An arginine on a strand of the target, an archaeal DUF11 domain-containing protein, was the most distinctive residue of the site studied here: all three complementarity-determining regions (CDRs) of the starting nanobody converged on it. All structures and binding effects were computed, and none was measured. Residues are numbered sequentially along each chain, not by an antibody scheme.

Target sequence: MYYIFTKRVAIRKETFKLKYSTDGVSEFKVLLHLKNNTNKPIKDITIIDVLPKLIQPRTNFGTLHPSGIERGDKGIRIMWKIPELVSGEERIISYEVDAQFKIIGDISLPKATVKYKNKNNRAIHISSNSAKVVSGIMVEESSPGDRPATKRR

Starting nanobody: EVQLQASGGGFVQPGGSLRLSCAASGATYIFSRMGWFRQAPGKEREFVSAIITGGGTTHYYADSVKGRFTISRDNSKNTVYLQMNSLRAEDTATYYCAWSRFWNRPNKYDYWGQGTQVTVSS

That arginine, target Arg71, was hydrogen-bonded by CDR2 and flanked by binder Phe31 and Trp103. CDR1 lay along target residues Gln56 to Phe61, while CDR3 reached the target's acidic Asp23 and Asp98. Each candidate was compared with its parent, the best design up to that point.

## Candidate 1: W103F

Predicted affinity following W103F turned out lower. In the parent, Trp103 of CDR3 rested against target Arg71, whereas the mutant could not be placed reliably on the target. Aromatic rings pair well with arginine, and in this version of the loop the smaller ring may have covered it less fully.

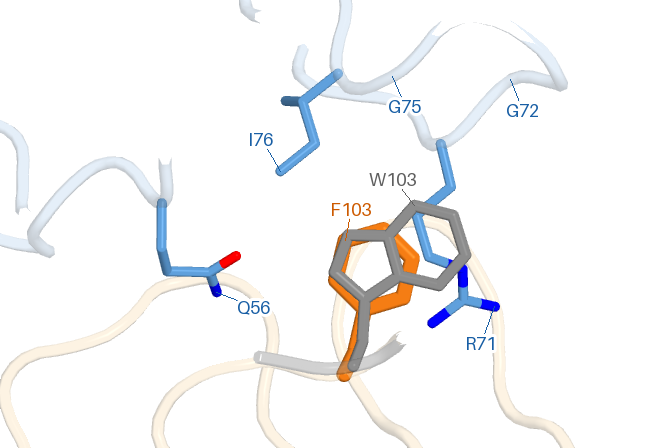
W103F is shown near target Gln56, Arg71 and Ile76, with the old side chain in gray, the new one in orange and target residues in blue. These views use one predicted model apiece and draw its polar contacts as dashes; some don't hold up in repeat predictions, and the text doesn't count them.

## Candidate 2: F31M/G54F/T58L/F102L

For the variant F31M/G54F/T58L/F102L, the computed verdict was a strong destabilization of binding. The binder gave up the ring of Phe31, beside target Ile69 and Ile76, and that of Phe102, beside target Leu54 and Gln100. Binder Gly54 and Thr58 had both hydrogen-bonded to target Arg71. No dependable complex emerged, and the loss could not be apportioned among the mutations.

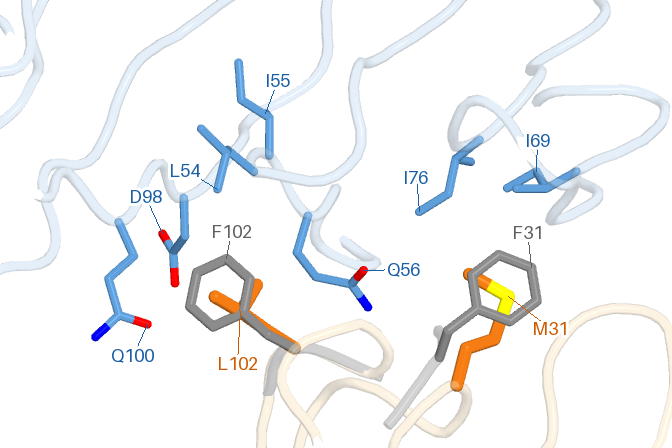
F102L and F31M are laid onto the parent's pose, among target Leu54, Gln56, Ile69, Ile76 and Gln100.

## Candidate 3: F102L

Under F102L alone, the modelled affinity moved sharply downward. Binder Phe102 had lain across target Leu54, Gln56, Asp98 and Gln100, and with leucine the binding mode became uncertain. Leucine is hydrophobic but offers less surface, which suggested that CDR3, as it then stood, depended on the ring to cover this patch.

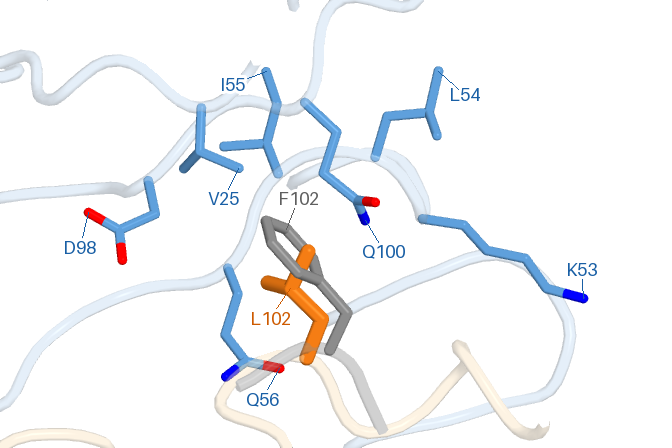
F102L is shown with target Val25, Leu54, Gln56, Asp98 and Gln100.

## Candidate 4: I30M/F31Q/W103Y/R105Q

The I30M/F31Q/W103Y/R105Q mutant was expected to bind far less avidly than the parent. Replacing binder Arg105 removed a positive charge close to target Lys102, in principle a relief. However, binder Ile30, Phe31 and Trp103, which together covered target Pro57, Phe61, Ile69, Arg71 and Ile76, all changed too. Disturbed packing plausibly dominated, although no trustworthy structure was available to confirm it.

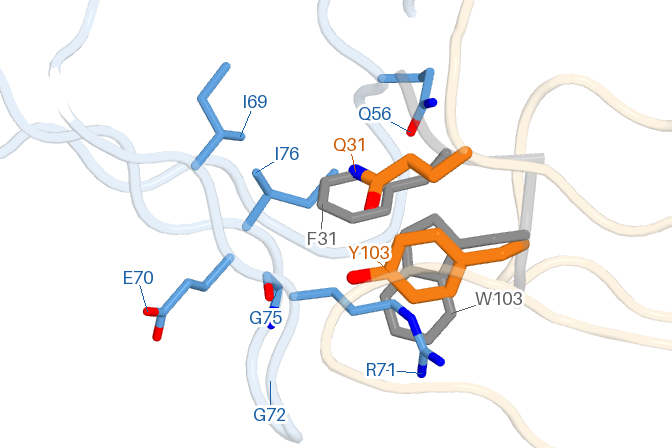
F31Q and W103Y are laid onto the parent's pose, near target Gln56, Ile69, Arg71 and Ile76.

## Candidate 5: I30Q/N104Q/R105L/K108D

Following I30Q/N104Q/R105L/K108D, predicted affinity turned out much lower, and the complex was poorly defined. In the parent, Asn104 only grazed target Lys53, Arg105 sat near a like charge, and Lys108 had no consistent partner. Binder Ile30, by contrast, nestled among target Pro57, Phe61 and Ile69. A polar amide in that nonpolar setting was a likely cause, though it was not tested alone.

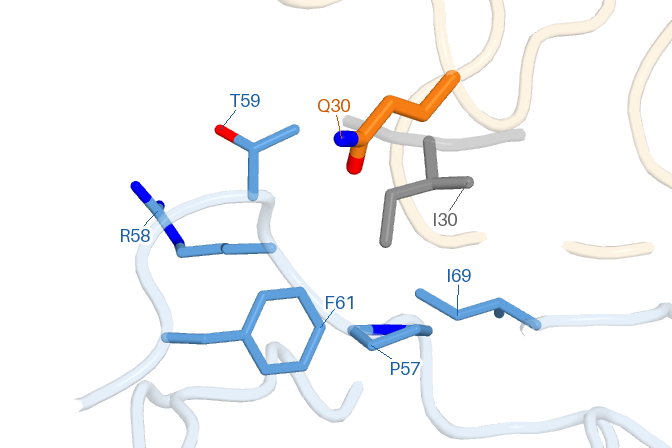
I30Q is laid onto the parent's pose, among target Pro57, Arg58, Thr59, Phe61 and Ile69.

## Candidate 6: F31L

The change F31L was predicted to destabilize binding. The ring of binder Phe31 had spanned target Ile69, Glu70, Arg71 and Ile76, while its backbone bonded to target Gln56. The leucine variant found no settled orientation. Hydrophobicity alone was apparently insufficient here, perhaps because a branched side chain cannot lie against the strand as a flat ring does.

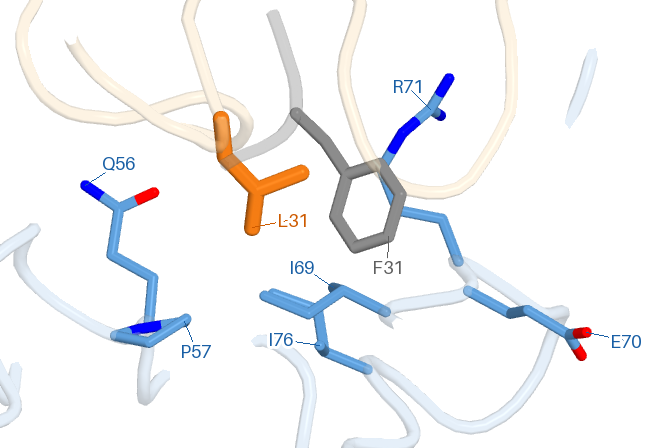
F31L is shown with target Gln56, Ile69, Glu70, Arg71 and Ile76.

## Candidate 7: F31R

Under F31R, the computed affinity dropped steeply. The new contacts could not be resolved, but an arginine in the place of binder Phe31 would have faced two target isoleucines and the like charge of target Arg71. Any attraction to target Glu70 was presumably too small to compensate.

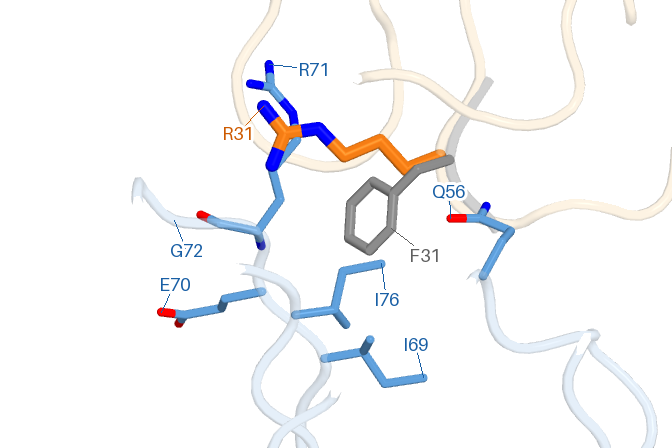
F31R is laid onto the parent's pose, beside target Ile69, Glu70, Arg71 and Ile76.

## Candidate 8: R101F

The R101F mutant was expected to bind much less avidly than the parent. Binder Arg101 had formed salt bridges with target Asp23 and Asp98 and leaned on target Val25. Phenylalanine might preserve the nonpolar contact but cannot pair with a carboxylate, which probably explains why no convincing complex was obtained.

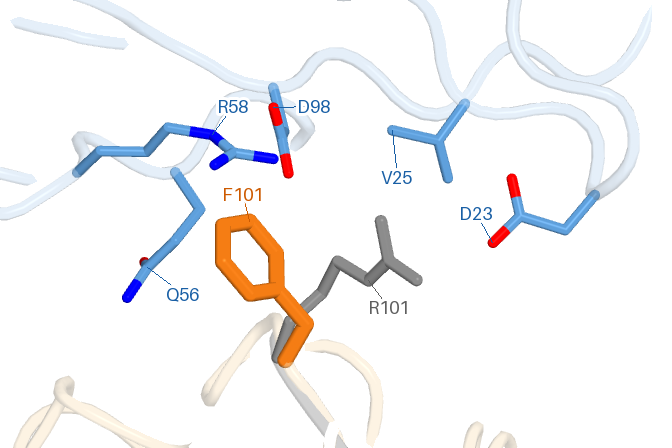
R101F is laid onto the parent's pose, near target Asp23, Val25 and Asp98.

## Candidate 9: S32T

For S32T, the computed verdict was that binding was severely destabilized. Binder Ser32 had no persistent contact with the target and the mutant had no reliable placement, so the contacts did not explain the result. The added methyl group may have disturbed the conformation of CDR1.

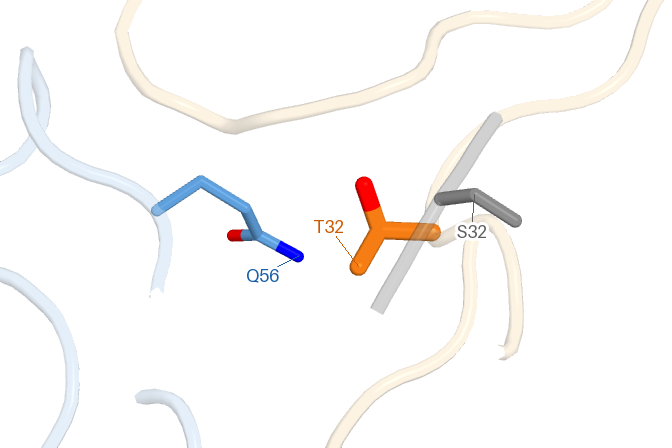
S32T is laid onto the parent's pose, with target Gln56.

## Candidate 10: Y29S/F31Y/T58D/P106R

Predicted affinity following Y29S/F31Y/T58D/P106R turned out higher, and this candidate replaced the starting design as parent. Binder Tyr31 kept the aromatic packing of phenylalanine and added a hydrogen bond to the backbone of target Ile69. Binder Asp58 made a salt bridge with target Arg71 where threonine had made a hydrogen bond. Binder Arg106 lay against target Asp146 and bonded to it backbone to backbone, whereas proline had lacked a steady partner.

There were costs. Binder Tyr29 had packed against and hydrogen-bonded to target Arg58 and Asp98, while serine only brushed the surface. As the nanobody shifted, its Thr28 lost one bond to target Thr59, its Ile30 left target Phe61, and a backbone bond to target Arg71 passed from its Gly56 to Gly55. The net gain could not be assigned to one mutation.

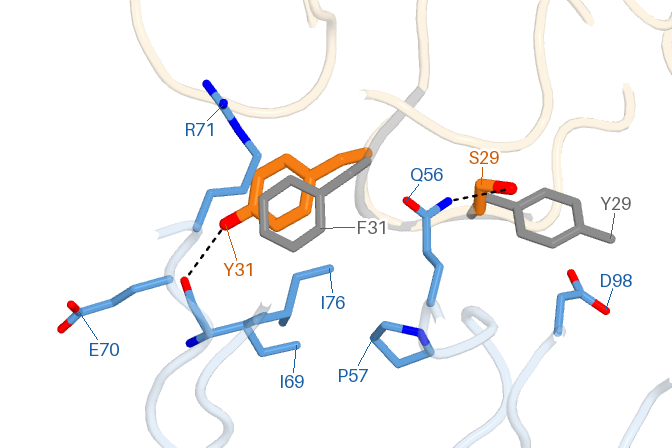
F31Y and Y29S are shown with the old binder laid onto the new pose, near target Gln56, Ile69, Arg71 and Asp98.

## Candidate 11: A27V

Under A27V, the modelled affinity moved upward, and the mutation was carried forward. Binder Ala27 had no stable contact, and valine came only just within reach of target Thr59. So marginal a contact hardly explained the gain; the β-branched residue may instead have steadied CDR1.

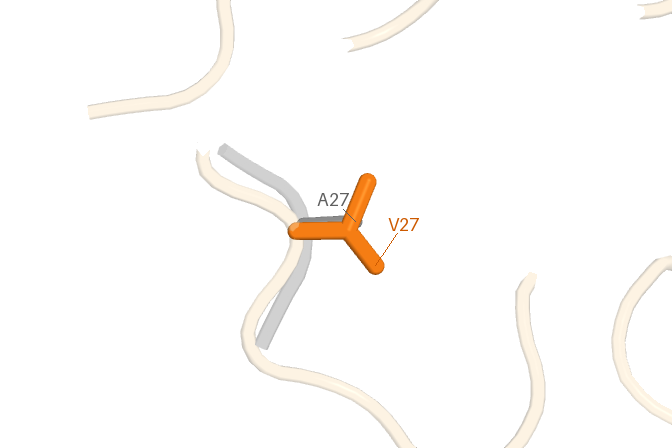
A27V is shown with no target residue close enough to be drawn.

## Candidate 12: F102L/W103F/N104W

The F102L/W103F/N104W mutant was expected to bind more avidly than its parent, and succeeded it. Binder Leu102 retained contact with target Val25 and Gln100 but released Gln56 and Asp98. Binder Phe103 reached target Gln56 and Ile76 in addition to Arg71. At binder position 104, asparagine's bond to the backbone of target Lys53 gave way to a tryptophan spread over target Leu54, Ile55 and Gln56 and hydrogen-bonded to Gln100. Elsewhere, binder Ser29 lost a hydrogen bond to target Gln56.

F102L and W103F had each been unfavorable alone in the starting design. Trp104 may have made them acceptable by covering part of the patch that Phe102 originally occupied, but it was not tested separately, and the intervening mutations could also have mattered.

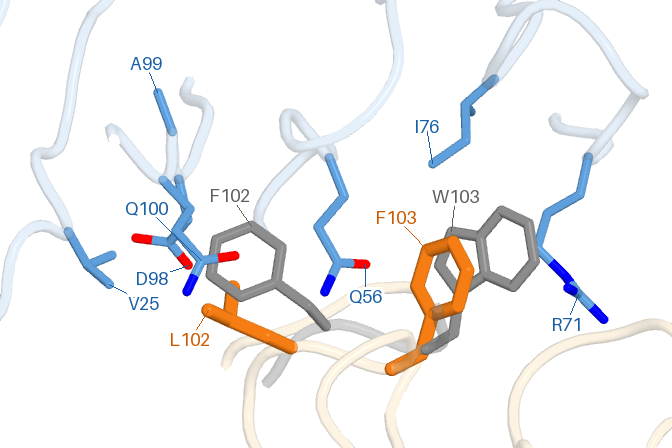
F102L and W103F are shown with target Val25, Gln56, Arg71, Ile76 and Gln100.

## Candidate 13: D58E

Following D58E, predicted affinity turned out higher, and glutamate was retained. Both acids at binder position 58 formed a salt bridge with target Arg71, but the extra methylene may have allowed a more relaxed geometry. A further salt bridge appeared elsewhere, between binder Arg105 and target Asp23, and may also have contributed.

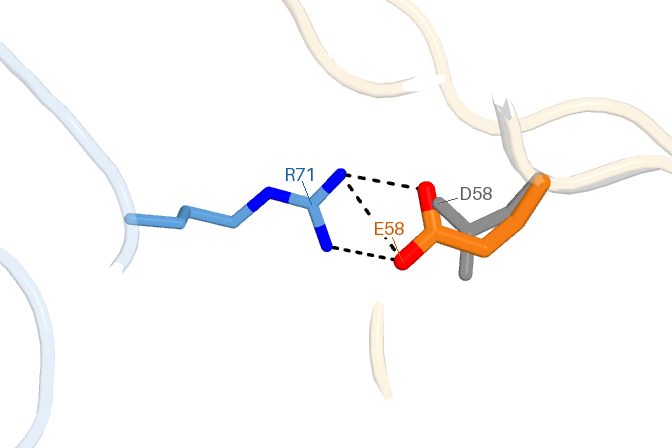
D58E is shown beside target Arg71, with the old binder laid onto the new pose.

## Candidate 14: Y31E/F103L/K108Y

The combination Y31E/F103L/K108Y was computed to be strongly destabilizing for binding, and gave no well-defined complex. It removed the binder's two rings against target Arg71 and Ile76, the tyrosine's bond to target Ile69, and a lysine that lay on target Asp23. The result agreed with the earlier nonaromatic replacements at binder position 31, although any of the three mutations could have contributed.

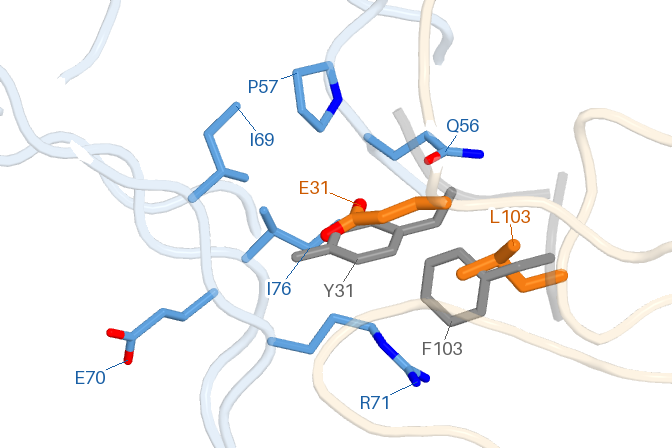
Y31E and F103L are laid onto the parent's pose, near target Gln56, Ile69, Arg71 and Ile76.

## Candidate 15: G56D

Under G56D, the predicted affinity moved downward. Like the glycine before it, binder Asp56 merely skimmed target Arg71, forming no salt bridge. Binder Gly55 lost its backbone bond to that arginine, and the hydrogen bond from binder Tyr31 switched from the backbone of target Ile69 to that of Arg71. Binder Arg101 gained a salt bridge with target Glu27 but approached the like charge of target Arg58. Glycine's conformational freedom may have helped CDR2 hold its original arrangement.

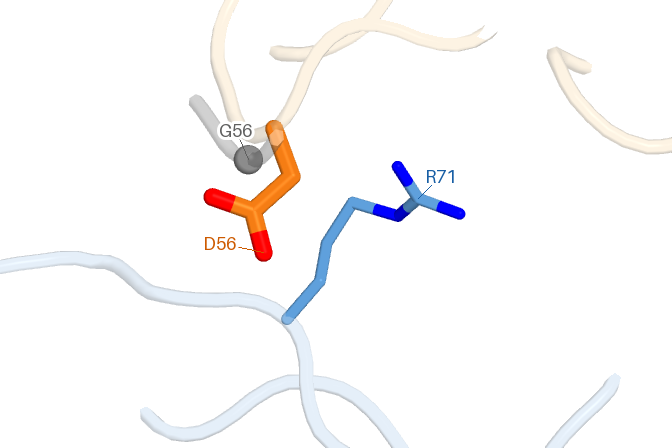
G56D is shown with target Arg71.

## Candidate 16: K108H

The K108H mutant was expected to bind less avidly than the parent. Binder Lys108 had rested on target Asp23, whereas histidine made only glancing contact with target Asp23, Glu141 and Ser143. A shorter, mostly neutral side chain was probably a poorer match for this acidic surface.

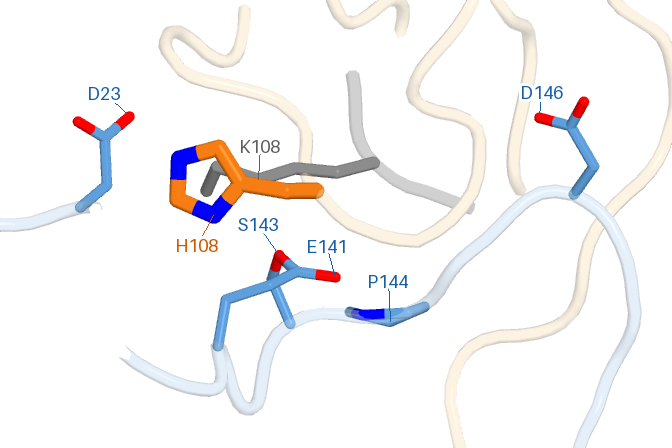
K108H is shown with target Asp23, Glu141, Ser143 and Asp146.

## Candidate 17: Y109E

Modelled affinity following Y109E turned out far lower. Binder Tyr109 had only slight contact with target Asp146, and the mutant could not be positioned with confidence. Lost contacts therefore explained little; repulsion from target Asp23 and Asp146, or weakened internal support for CDR3, were both possible.

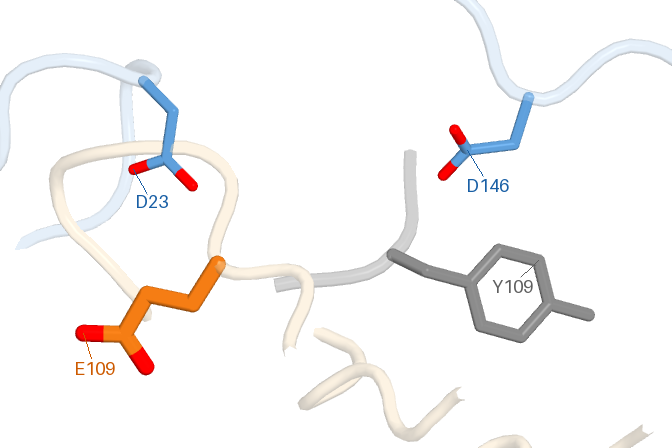
Y109E is laid onto the parent's pose, with target Asp23 and Asp146.

## Candidate 18: V27E

For V27E, the predicted verdict was a large destabilization of binding. Binder Val27 had scarcely met target Thr59, and the variant yielded no credible binding mode, leaving the contacts uninformative. Together with the advantage of valine over alanine, the result suggested that a nonpolar residue here helped to shape CDR1.

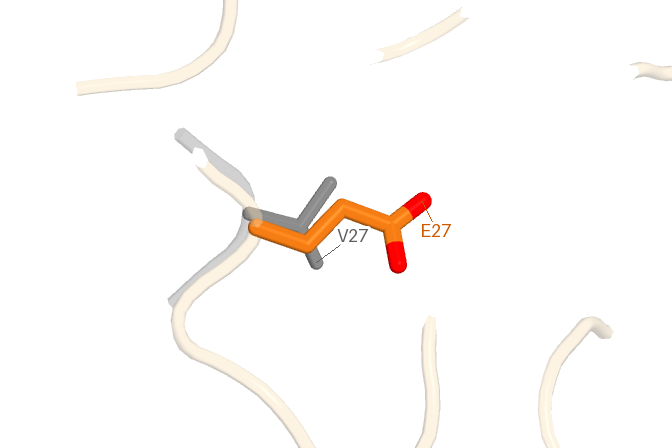
V27E is shown with no target residue near enough to be drawn.

## The design and its site

Candidate 13 was the best design overall and was predicted to bind far better than the starting nanobody, through a confidently modelled interface. It differed from the start by A27V/Y29S/F31Y/T58E/F102L/W103F/N104W/P106R.

Final nanobody: EVQLQASGGGFVQPGGSLRLSCAASGVTSIYSRMGWFRQAPGKEREFVSAIITGGGTEHYYADSVKGRFTISRDNSKNTVYLQMNSLRAEDTATYYCAWSRLFWRRNKYDYWGQGTQVTVSS

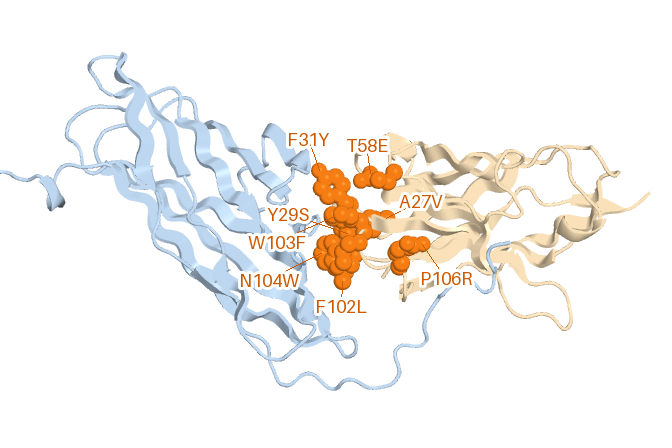
The whole final complex is shown with the target in pale blue, the binder in pale orange and the side chains that differ from the start as orange spheres.

The predictions favored a binder that surrounded target Arg71 with aromatic rings at positions 31 and 103, a backbone bond from Gly55, and an acid at 58, preferably glutamate. In CDR1, the favored design set nonpolar Ile30 against target Pro57, Phe61 and Ile69, used the backbones of Thr28, Ile30 and Tyr31 for hydrogen bonds, and carried valine at 27. In CDR3, it met target Asp23 with the basic Arg101, Arg105 and Lys108, and covered target Val25, Leu54 to Gln56, and Gln100 with hydrophobic residues at 102 to 104, which are best chosen as a group.

The predictions disfavored nonaromatic residues at binder position 31, replacement of the positive charges at 101 or 108, and acids at 27, 56 or 109. They also argued against threonine in place of Ser32, and against shrinking position 102 or 103 in an otherwise unchanged CDR3.